# Reshaping a nanobody against a Bacillales group-specific protein

The starting design is a 118-residue nanobody that sits across helices, strands and loops of its target, a group-specific protein from Bacillales.

Target: MITFEIDQNLLEEQVSKELSKRLEAIEHRVTFWDTKELCKQTNMSLNFIKETFFYDPRFPKYRVGTKWLFPAKECEQFLITWLKEQSRG

Starting nanobody: DVQLVESGGGLVQPGGSLRLSCVASGFTFSEYFMGWVRQAPGKGLEWVSEIMDEDMITYADSVKGRFAISRDNAKNTLYLQMNRLKPEDTAVYYCARGEPYKKGFDYAGQGTQVTVSS

Here is the predicted structure of the unmutated complex.
């Protein structure tokens, strides 16, 4: 029992490490955001997004069929730039 | 020619419900933002709600939780379900269309009157 628990604790630690690596890889595999993901990643409401940057020509948005897709990396770069522009003295 | 024809307005008591419809023609309905604006007596236009798809719906704070916008692209029809109506909701309601890359609406219908009165 004690020996088995020591072996299970080591195994659990290795599994947790591998799970964390795979979860990080999965999140980096999200190439495009949909509208829900855009709101989640920015922590902004859709109302706010449409009132501020949705129509900015630099905002990378693409219509595919009836849906909007937002390239994740390009959006992150745009949002950093856009946010710095909102910080005015 | 772009046409937007609203219907479903009428007289209703406070707390009641109405469902507005808007039939669209002359354009590819599914490619546009669709929405509702309203004009109360003696007031300017007030934006009410806008929809592109099920994940892209916005509401004015004054109607959030009481109104539900929807669309049926197969029928070229926009809907507004209005619940728990208040006298302040009394207005002419206009169906409106907006280009997906440009802020604002570019066409509106003739409107349908909604009157909320006891």
């Amino acid at each position: 029992m004690i020996t088995f628990e020591i072996d299970q604790n080591l195994l659990e630690e290795q599994v947790s490490k591998e799970l964390s690596k795979r979860l990080e890889a999965i999140e980096h595999r999200v190439t495009f955001w949909d509208t829900k993901e855009l709101c989640k990643q920015t922590n902004m409401s859709l109302n706010f997004i449409k009132e501020t940057f949705f129509y900015d020509p630099r905002f990378p948005k693409y219509r595919v069929g009836t849906k909007w897709l937002f390239p994740a990396k390009e959006c992150e770069q745009f949002l950093i730039t856009w946010l710095k522009e909102q910080s005015r003295g | 020619d772009v046409q937007l024809v609203e219907s479903g307005g009428g007289l209703v008591q406070p707390g009641g419900s109405l469902r507005l419809s808007c039939v669209a023609s002359g354009f590819t309905f599914s490619e546009y933002f669709m929405g509702w604006v309203r004009q109360a007596p003696g007031k300017g236009l007030e934006w009410v709600s806008e929809i592109m798809d099920e994940d892209m719906i916005t509401y004015a704070d004054s109607v959030k939780g009481r109104f539900a916008i929807s669309r049926d692209n197969a029928k070229n029809t926009l809907y507004l379900q209005m619940n728990r109506l208040k006298p302040e909701d009394t207005a002419v309601y206009y169906c409106a269309r907006g280009e997906p890359y440009k802020k604002g609406f570019d066409y509106a219908g003739q409107g349908t009157q909604v009157t909320v009165s006891s």

Every structure and outcome here is a model's prediction, not an experimental result. Numbering is sequential along each chain, with no antibody scheme, and residues belong to the binder unless marked as the target's.

Met56 rests against target Thr35, Leu46, Phe54 and Trp68, while Phe33, Met52, Thr58, Pro100 and Tyr101 add further packing. Glu50, Asp55 and Lys103 form salt bridges, and the backbone at Ser30, Glu31 and Tyr59 supplies hydrogen bonds. Each mutant is built on, and compared with, the best design so far, called the reference.

## p.Asp53Gln/p.Lys102Met

Asp53 only grazes target Thr66, Lys67 and Trp68, and Lys102 brushes target Tyr55. With p.Asp53Gln/p.Lys102Met, the binder likely ranks alongside the reference, which stays in place.

Both new side chains remain peripheral. Asp55 loses its salt bridge to target Lys36 and nears the like-charged target Asp34, and Met56 leaves target Leu46, at no evident net cost.

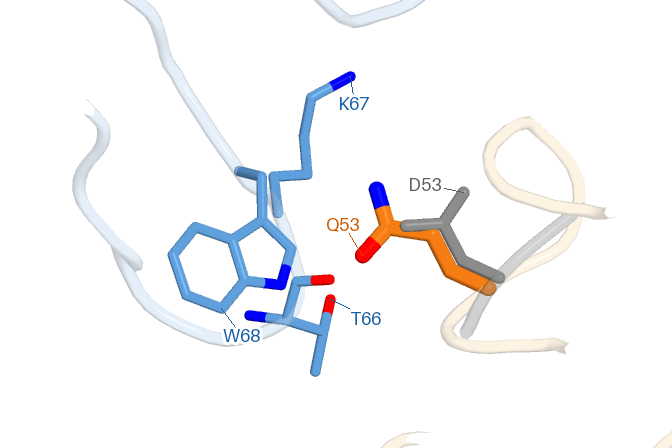
The p.Asp53Gln site, with the old side chain in gray, the new one in orange, and target Thr66, Lys67 and Trp68 in blue. Dashes in these pictures mark polar contacts in a single prediction; the text goes by what most predictions agree on, which may be fewer bonds.

## p.Met52Asp

Met52 lies against target Arg63. Introducing a short acid here, p.Met52Asp, is predicted to weaken binding greatly.

The mutant has no reliable pose to inspect. Aspartate might seem a natural partner for arginine, but the site probably depends on methionine's reach and nonpolar surface.

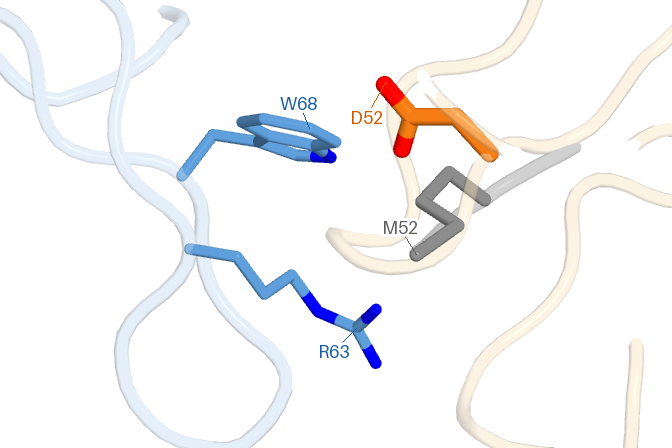
The p.Met52Asp mutant laid onto the reference pose, with target Arg63 and Trp68.

## p.Tyr101Gly

Tyr101 leans on target Lys61 and Trp68. Predicted binding by the p.Tyr101Gly mutant trails that of the reference.

Its placement on the target is uncertain. Glycine removes the whole ring, presumably giving up packing and loosening the loop.

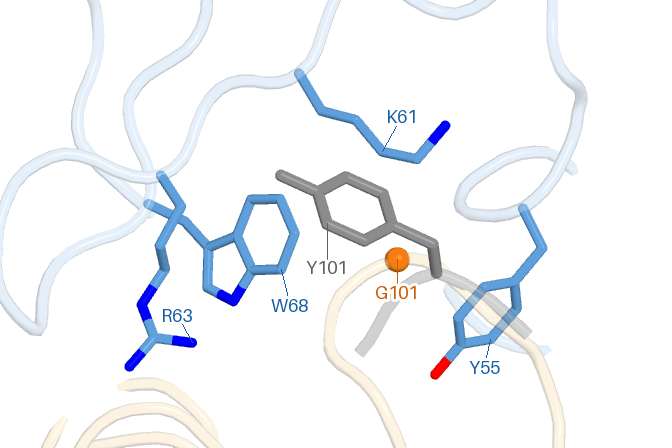
The p.Tyr101Gly site beside target Tyr55, Lys61, Arg63 and Trp68.

## p.Met56Phe

Met56 occupies the largely hydrophobic patch of target Thr35, Leu46, Phe54 and Trp68. Modelling p.Met56Phe against the target places it above the reference, so it becomes the new reference.

Phe56 keeps those partners and adds target Lys50, while Tyr101 gains a hydrogen bond to the backbone of target Arg63. A broad, rigid ring probably fills the patch better than a flexible chain.

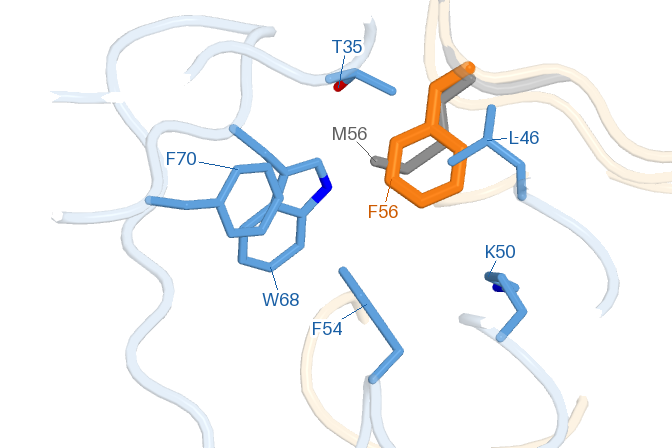
The p.Met56Phe site among target Thr35, Leu46, Lys50, Phe54, Trp68 and Phe70.

## p.Met52Ser

Met52 now touches both Arg63 and Trp68 of the target. With p.Met52Ser, the binder likely ranks far below the reference.

No dependable pose emerges. Serine is neutral, so charge alone cannot explain this and the aspartate result. Both side chains are short and polar, which points to lost nonpolar bulk.

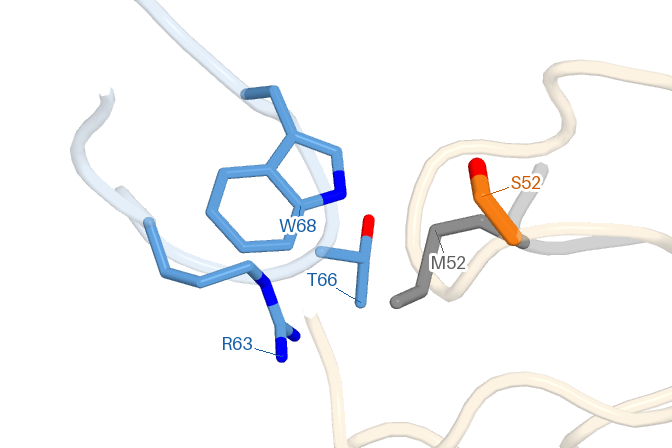
The p.Met52Ser mutant laid onto the reference pose, with target Arg63, Thr66 and Trp68.

## p.Asp53Asn

In this reference, Asp53 lies against target Lys67 and forms a salt bridge with it. Swapping acid for amide, p.Asp53Asn, is expected to leave binding about as it is, and the substitution is not kept.

Asn53 instead hydrogen-bonds to the backbone of target Thr66, and Asp55 also loses its salt bridge to target Lys67. Either the new bond compensates, or those charge pairs contribute little.

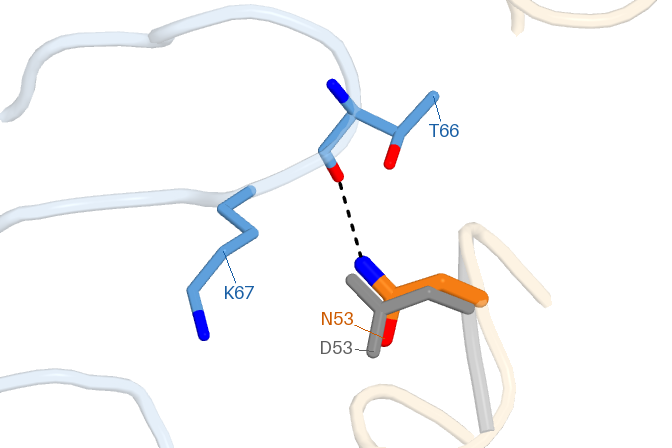
The p.Asp53Asn site with target Thr66 and Lys67.

## p.Ser30Ile

Ser30 makes only glancing contact here with target Arg63 and Thr66. Computed binding by the p.Ser30Ile mutant resembles that of the reference, so serine stays.

Ile30 meets target Thr66, and its backbone hydrogen-bonds to target Arg63, but Tyr101 loses its own bond to that arginine. The gains and the loss may cancel.

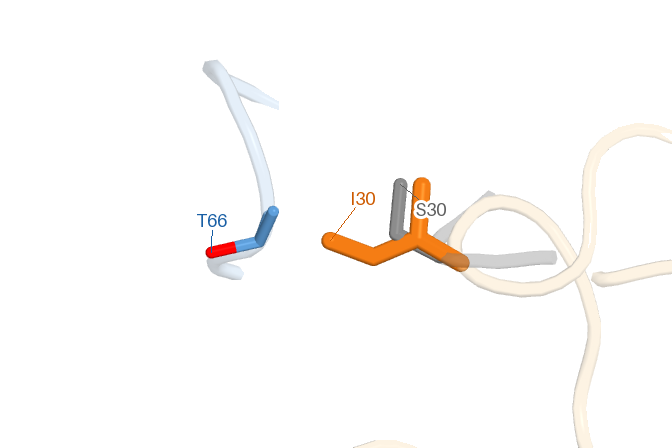
The p.Ser30Ile site next to target Thr66.

## p.Glu31Tyr/p.Lys103Arg

The backbone of Glu31 hydrogen-bonds to target Arg63, and Lys103 rests on target Tyr55. The prediction for p.Glu31Tyr/p.Lys103Arg places it above the reference, and both substitutions carry forward.

Tyr31 keeps the backbone bond. Arg103 retains the packing and adds a hydrogen bond to the backbone of target Lys50, a job suited to its long reach and guanidinium group. That could explain the gain, but the credit cannot be divided between substitutions made together.

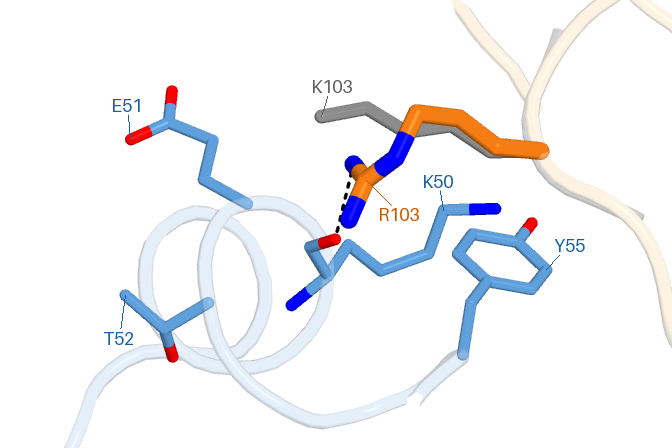
The p.Lys103Arg site with target Lys50, Glu51, Thr52 and Tyr55.

## p.Glu54Asp/p.Thr58Asn

Glu54 skims target Lys67, while Thr58 sits against Leu46 and Asn47 on a target helix. With p.Glu54Asp/p.Thr58Asn, the binder likely ranks below the reference.

Asp54 has no consistent partner. Asn58 keeps threonine's packing and adds a hydrogen bond to the backbone of target Asn47, and Glu50 gains packing against target Lys50. These contacts do not explain the decline, and either substitution could be responsible.

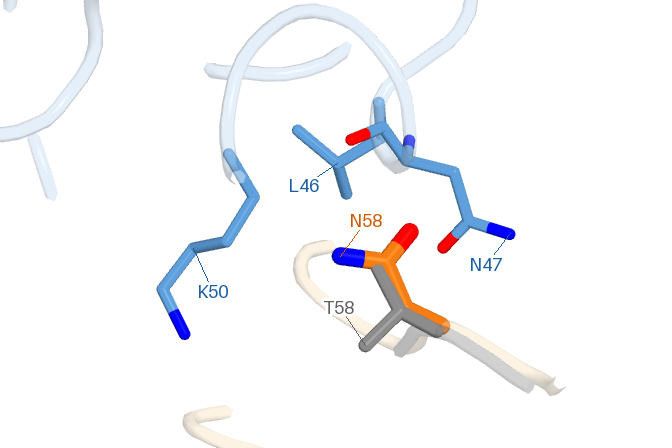
The p.Thr58Asn site beside target Leu46, Asn47 and Lys50.

## p.Arg103Leu

Arg103 bonds to the backbone of target Lys50 and lies along target Tyr55. A nonpolar replacement, p.Arg103Leu, is predicted to weaken binding.

Leu103 still touches the tyrosine, and Asp53 gains packing against target Lys67. Leucine's side chain cannot donate a hydrogen bond, however, which suggests that arginine's polar tip matters.

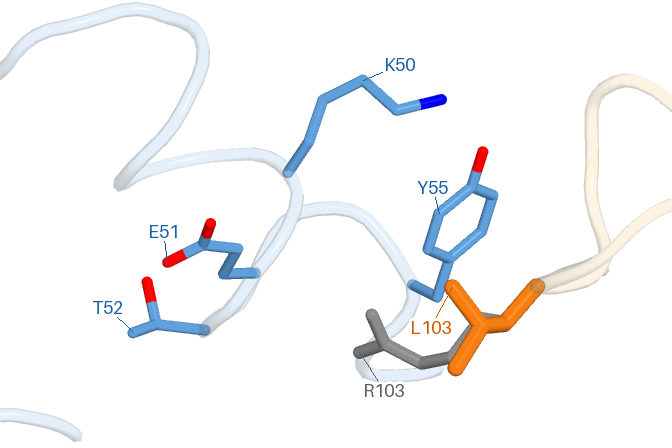
The p.Arg103Leu site with target Lys50, Glu51, Thr52 and Tyr55.

## p.Tyr59Phe

Tyr59 reaches target Asn47 through a backbone hydrogen bond. Modelled binding by the p.Tyr59Phe mutant is much like that of the reference, which keeps its tyrosine.

Phe59 makes the same bond. Because the contact runs through the main chain, the ring's hydroxyl appears dispensable.

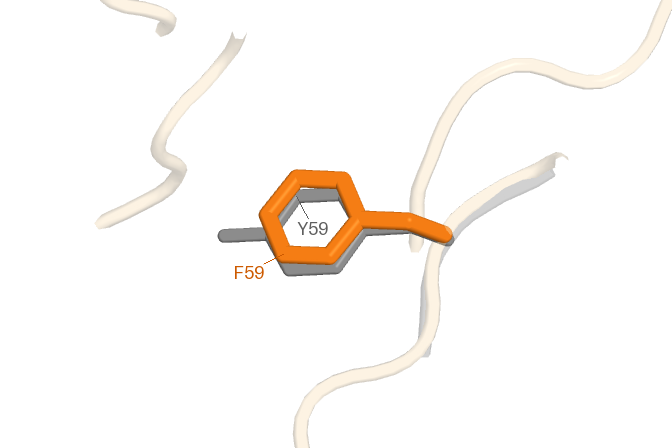
The p.Tyr59Phe site, with no target residue close enough to be drawn.

## p.Phe56Glu

Phe56 nestles among target Thr35, Leu46, Lys50, Phe54 and Trp68. Modelling puts p.Phe56Glu far below the reference.

The mutant cannot be placed with confidence. Burying a carboxylate among mostly nonpolar groups means stripping away its water, a cost that the nearby lysine probably cannot repay.

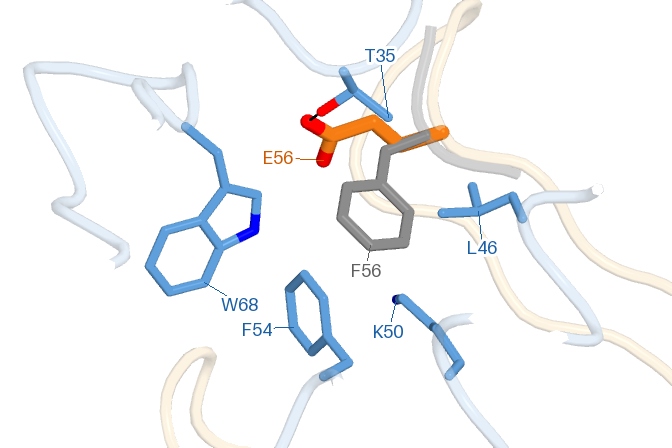
The p.Phe56Glu site among target Thr35, Leu46, Lys50, Phe54 and Trp68.

## p.Phe56Met

This substitution restores methionine where Phe56 spans the hydrophobic patch and target Lys50. With p.Phe56Met, the binder likely ranks below the reference.

Met56 holds the patch but misses the lysine, and Phe33 loses contact with target Trp68. The reversal agrees with the earlier comparison and supports the idea that the ring fits more fully.

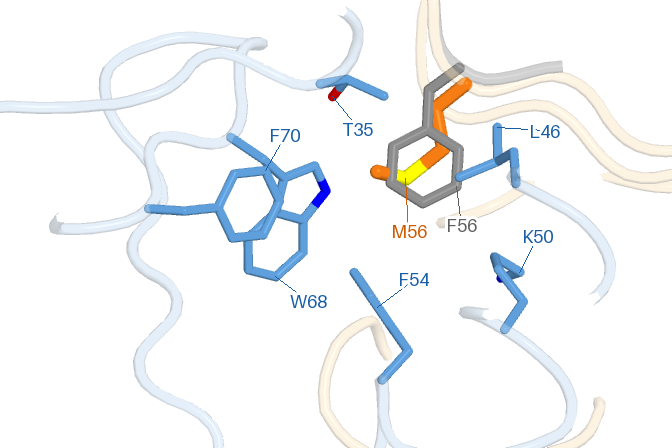
The p.Phe56Met site among target Thr35, Leu46, Lys50, Phe54, Trp68 and Phe70.

## p.Phe56Tyr

Phe56 presents a purely hydrocarbon ring to target Thr35, Leu46, Lys50, Phe54 and Trp68. Adding a hydroxyl, p.Phe56Tyr, is predicted to weaken binding sharply.

Tyr56 keeps all but the lysine. Phe33 leaves target Phe54 and Asp55 approaches the like-charged target Asp34, although Thr58 gains a hydrogen bond to target Lys50 and Arg103 a salt bridge to target Glu51. The patch may accommodate the hydroxyl poorly, forcing its neighbours to shift.

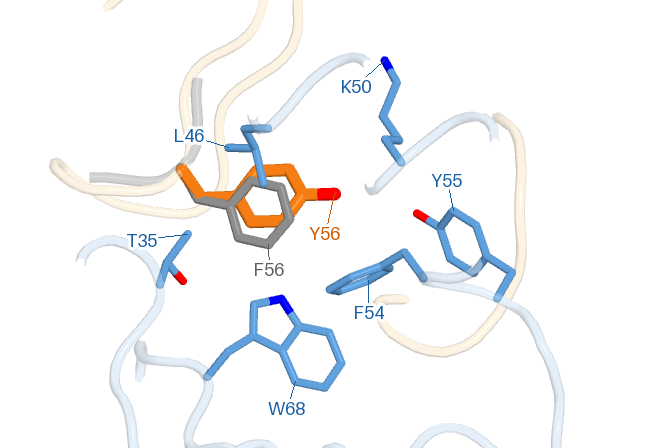
The p.Phe56Tyr site among target Thr35, Leu46, Lys50, Phe54, Tyr55 and Trp68.

## p.Arg103Gly

Arg103 engages both target Tyr55 and the backbone of target Lys50. Predicted binding by the p.Arg103Gly mutant falls short of the reference.

Gly103 loses the hydrogen bond and scarcely reaches the tyrosine, while Phe33 parts from target Trp68. New packing by Asp53 against target Lys67 and by Thr58 against target Lys50 apparently cannot replace the missing side chain.

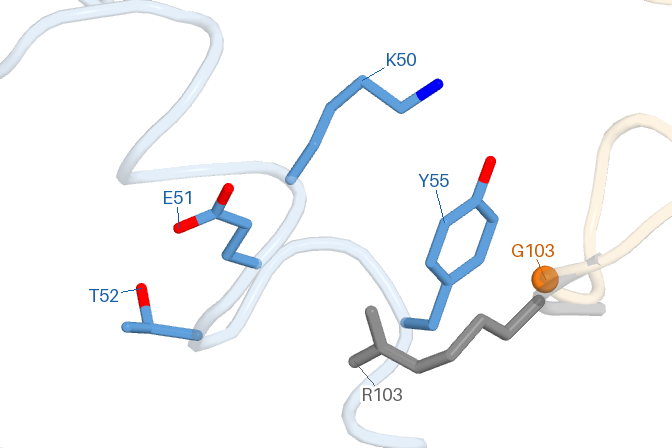
The p.Arg103Gly site with target Lys50, Glu51, Thr52 and Tyr55.

## p.Phe56Gln

Phe56 covers the patch around target Leu46, Phe54 and Trp68. The computed ranking places p.Phe56Gln far below the reference.

There is no trustworthy pose. Since neutral glutamine fares badly, as glutamate and tyrosine do, the site seems to reject polar groups whether or not they are charged.

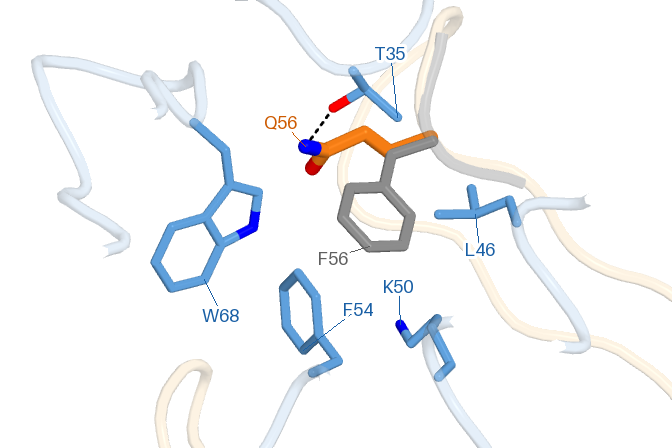
The p.Phe56Gln site among target Thr35, Leu46, Lys50, Phe54 and Trp68.

## p.Asp53Gly

Asp53 forms a salt bridge with target Lys67. With p.Asp53Gly, the binder likely ranks far above the reference, and this mutant takes its place.

Gly53 itself only brushes target Thr66 and Trp68, but its surroundings rearrange. Met52 shifts its packing from target Arg63 and Trp68 to target Lys50 and Phe54, Phe33 gains target Tyr55, and Asp55 stops packing against target Lys36.

Removing the charge with asparagine, or with glutamine in a double mutant, makes little difference in earlier references. Glycine's small size and backbone freedom are thus the likelier cause, perhaps letting the loop settle into a better fit.

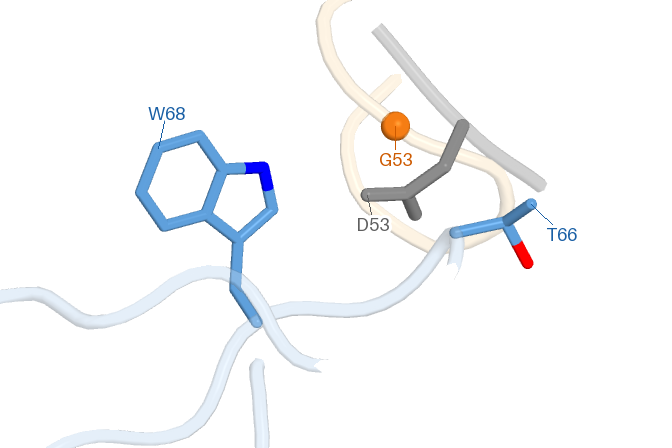
The p.Asp53Gly site, with the old binder laid onto the new pose beside target Thr66 and Trp68.

## p.Phe56Met/p.Arg103Lys

Phe56 now contacts target Thr35, Leu46, Phe54 and Trp68. Arg103 pairs with target Glu51 as well as engaging target Tyr55 and the target's Lys50 backbone. Restoring both starting residues, p.Phe56Met/p.Arg103Lys, is expected to weaken binding substantially.

Met56 keeps the same partners, and Lys103 loses only the hydrogen bond to the target backbone. Nearby, Glu54 and Asp55 lose packing against target Thr66 and Lys67 respectively, and Asp55's backbone bond to target Thr35 disappears. Methionine probably contributes, given its result alone, but lysine's share is unknown.

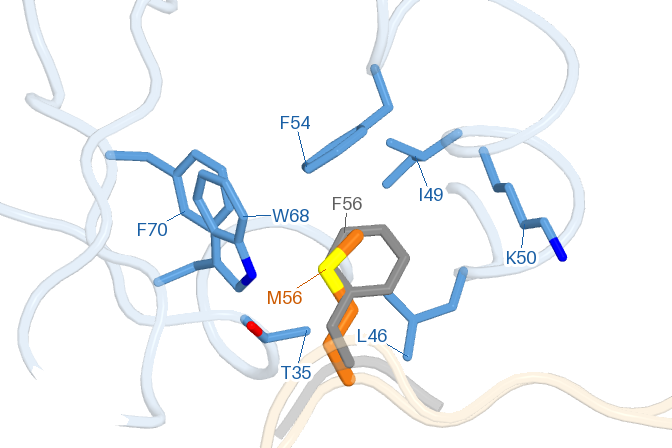
The p.Phe56Met site among target Thr35, Leu46, Ile49, Lys50, Phe54, Trp68 and Phe70.

## p.Asp55Asn/p.Pro100Lys

Asp55 lies against target Thr35 and Lys67, hydrogen-bonding through its backbone to that threonine and through its side chain to the backbone of target Trp68. Pro100 just grazes target Arg63. Predicted binding by the p.Asp55Asn/p.Pro100Lys mutant lags far behind that of the reference.

No clear pose is available to explain why. Asparagine could disturb the hydrogen bonding, or lysine could loosen its loop and bring positive charge near the target's arginine.

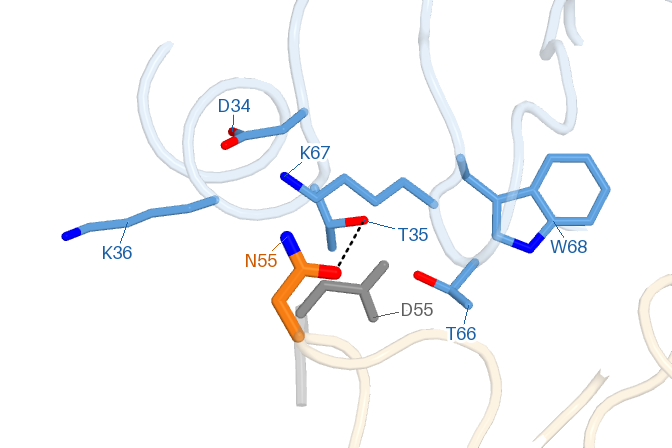
The p.Asp55Asn site with target Asp34, Thr35, Lys36, Thr66, Lys67 and Trp68.

## The resulting design

The best design overall carries p.Glu31Tyr/p.Asp53Gly/p.Met56Phe/p.Lys103Arg. It is predicted to bind far better than the start, and its interface is modelled with confidence.

Final nanobody: DVQLVESGGGLVQPGGSLRLSCVASGFTFSYYFMGWVRQAPGKGLEWVSEIMGEDFITYADSVKGRFAISRDNAKNTLYLQMNRLKPEDTAVYYCARGEPYKRGFDYAGQGTQVTVSS

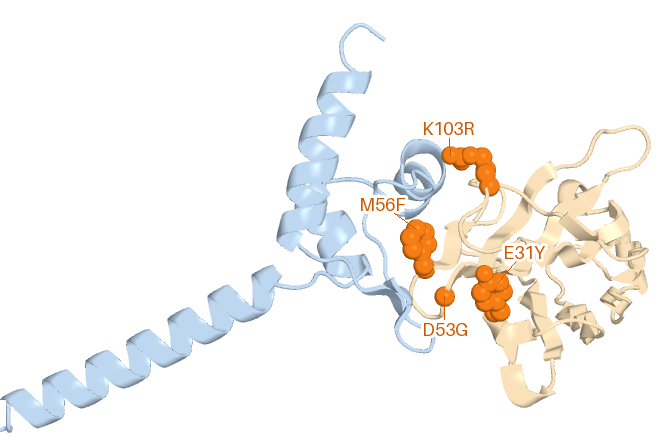
The whole final complex, with the target in pale blue, the binder in pale orange and the side chains that differ from the start as orange spheres.

## What this target wants from a binder

The predictions favor a nonpolar centre. Phenylalanine is the best residue tried at binder position 56, against target Thr35, Leu46, Phe54 and Trp68. Position 52 appears to need a long, nonpolar side chain such as methionine, and Tyr101 adds useful bulk against target Lys61, Arg63 and Trp68. Phe33 also meets the target's aromatic residues, though it is never varied.

Around that centre, the predictions favor glycine at 53, which seems to help seat the loop where Glu54 and Asp55 hydrogen-bond to the target. They prefer arginine to leucine or glycine at 103, where it combines packing, a salt bridge and a bond to the target backbone. Positions 30 and 59 hydrogen-bond through their backbones and tolerate the substitutions tried.

The changes to avoid are polar groups at 56, even tyrosine's hydroxyl, short polar residues at 52, and loss of the side chain at 101 or 103. The paired substitutions at 54 and 58, and at 55 and 100, are also disfavored. Overall, the predictions favor well-seated hydrophobic packing over preserving every salt bridge.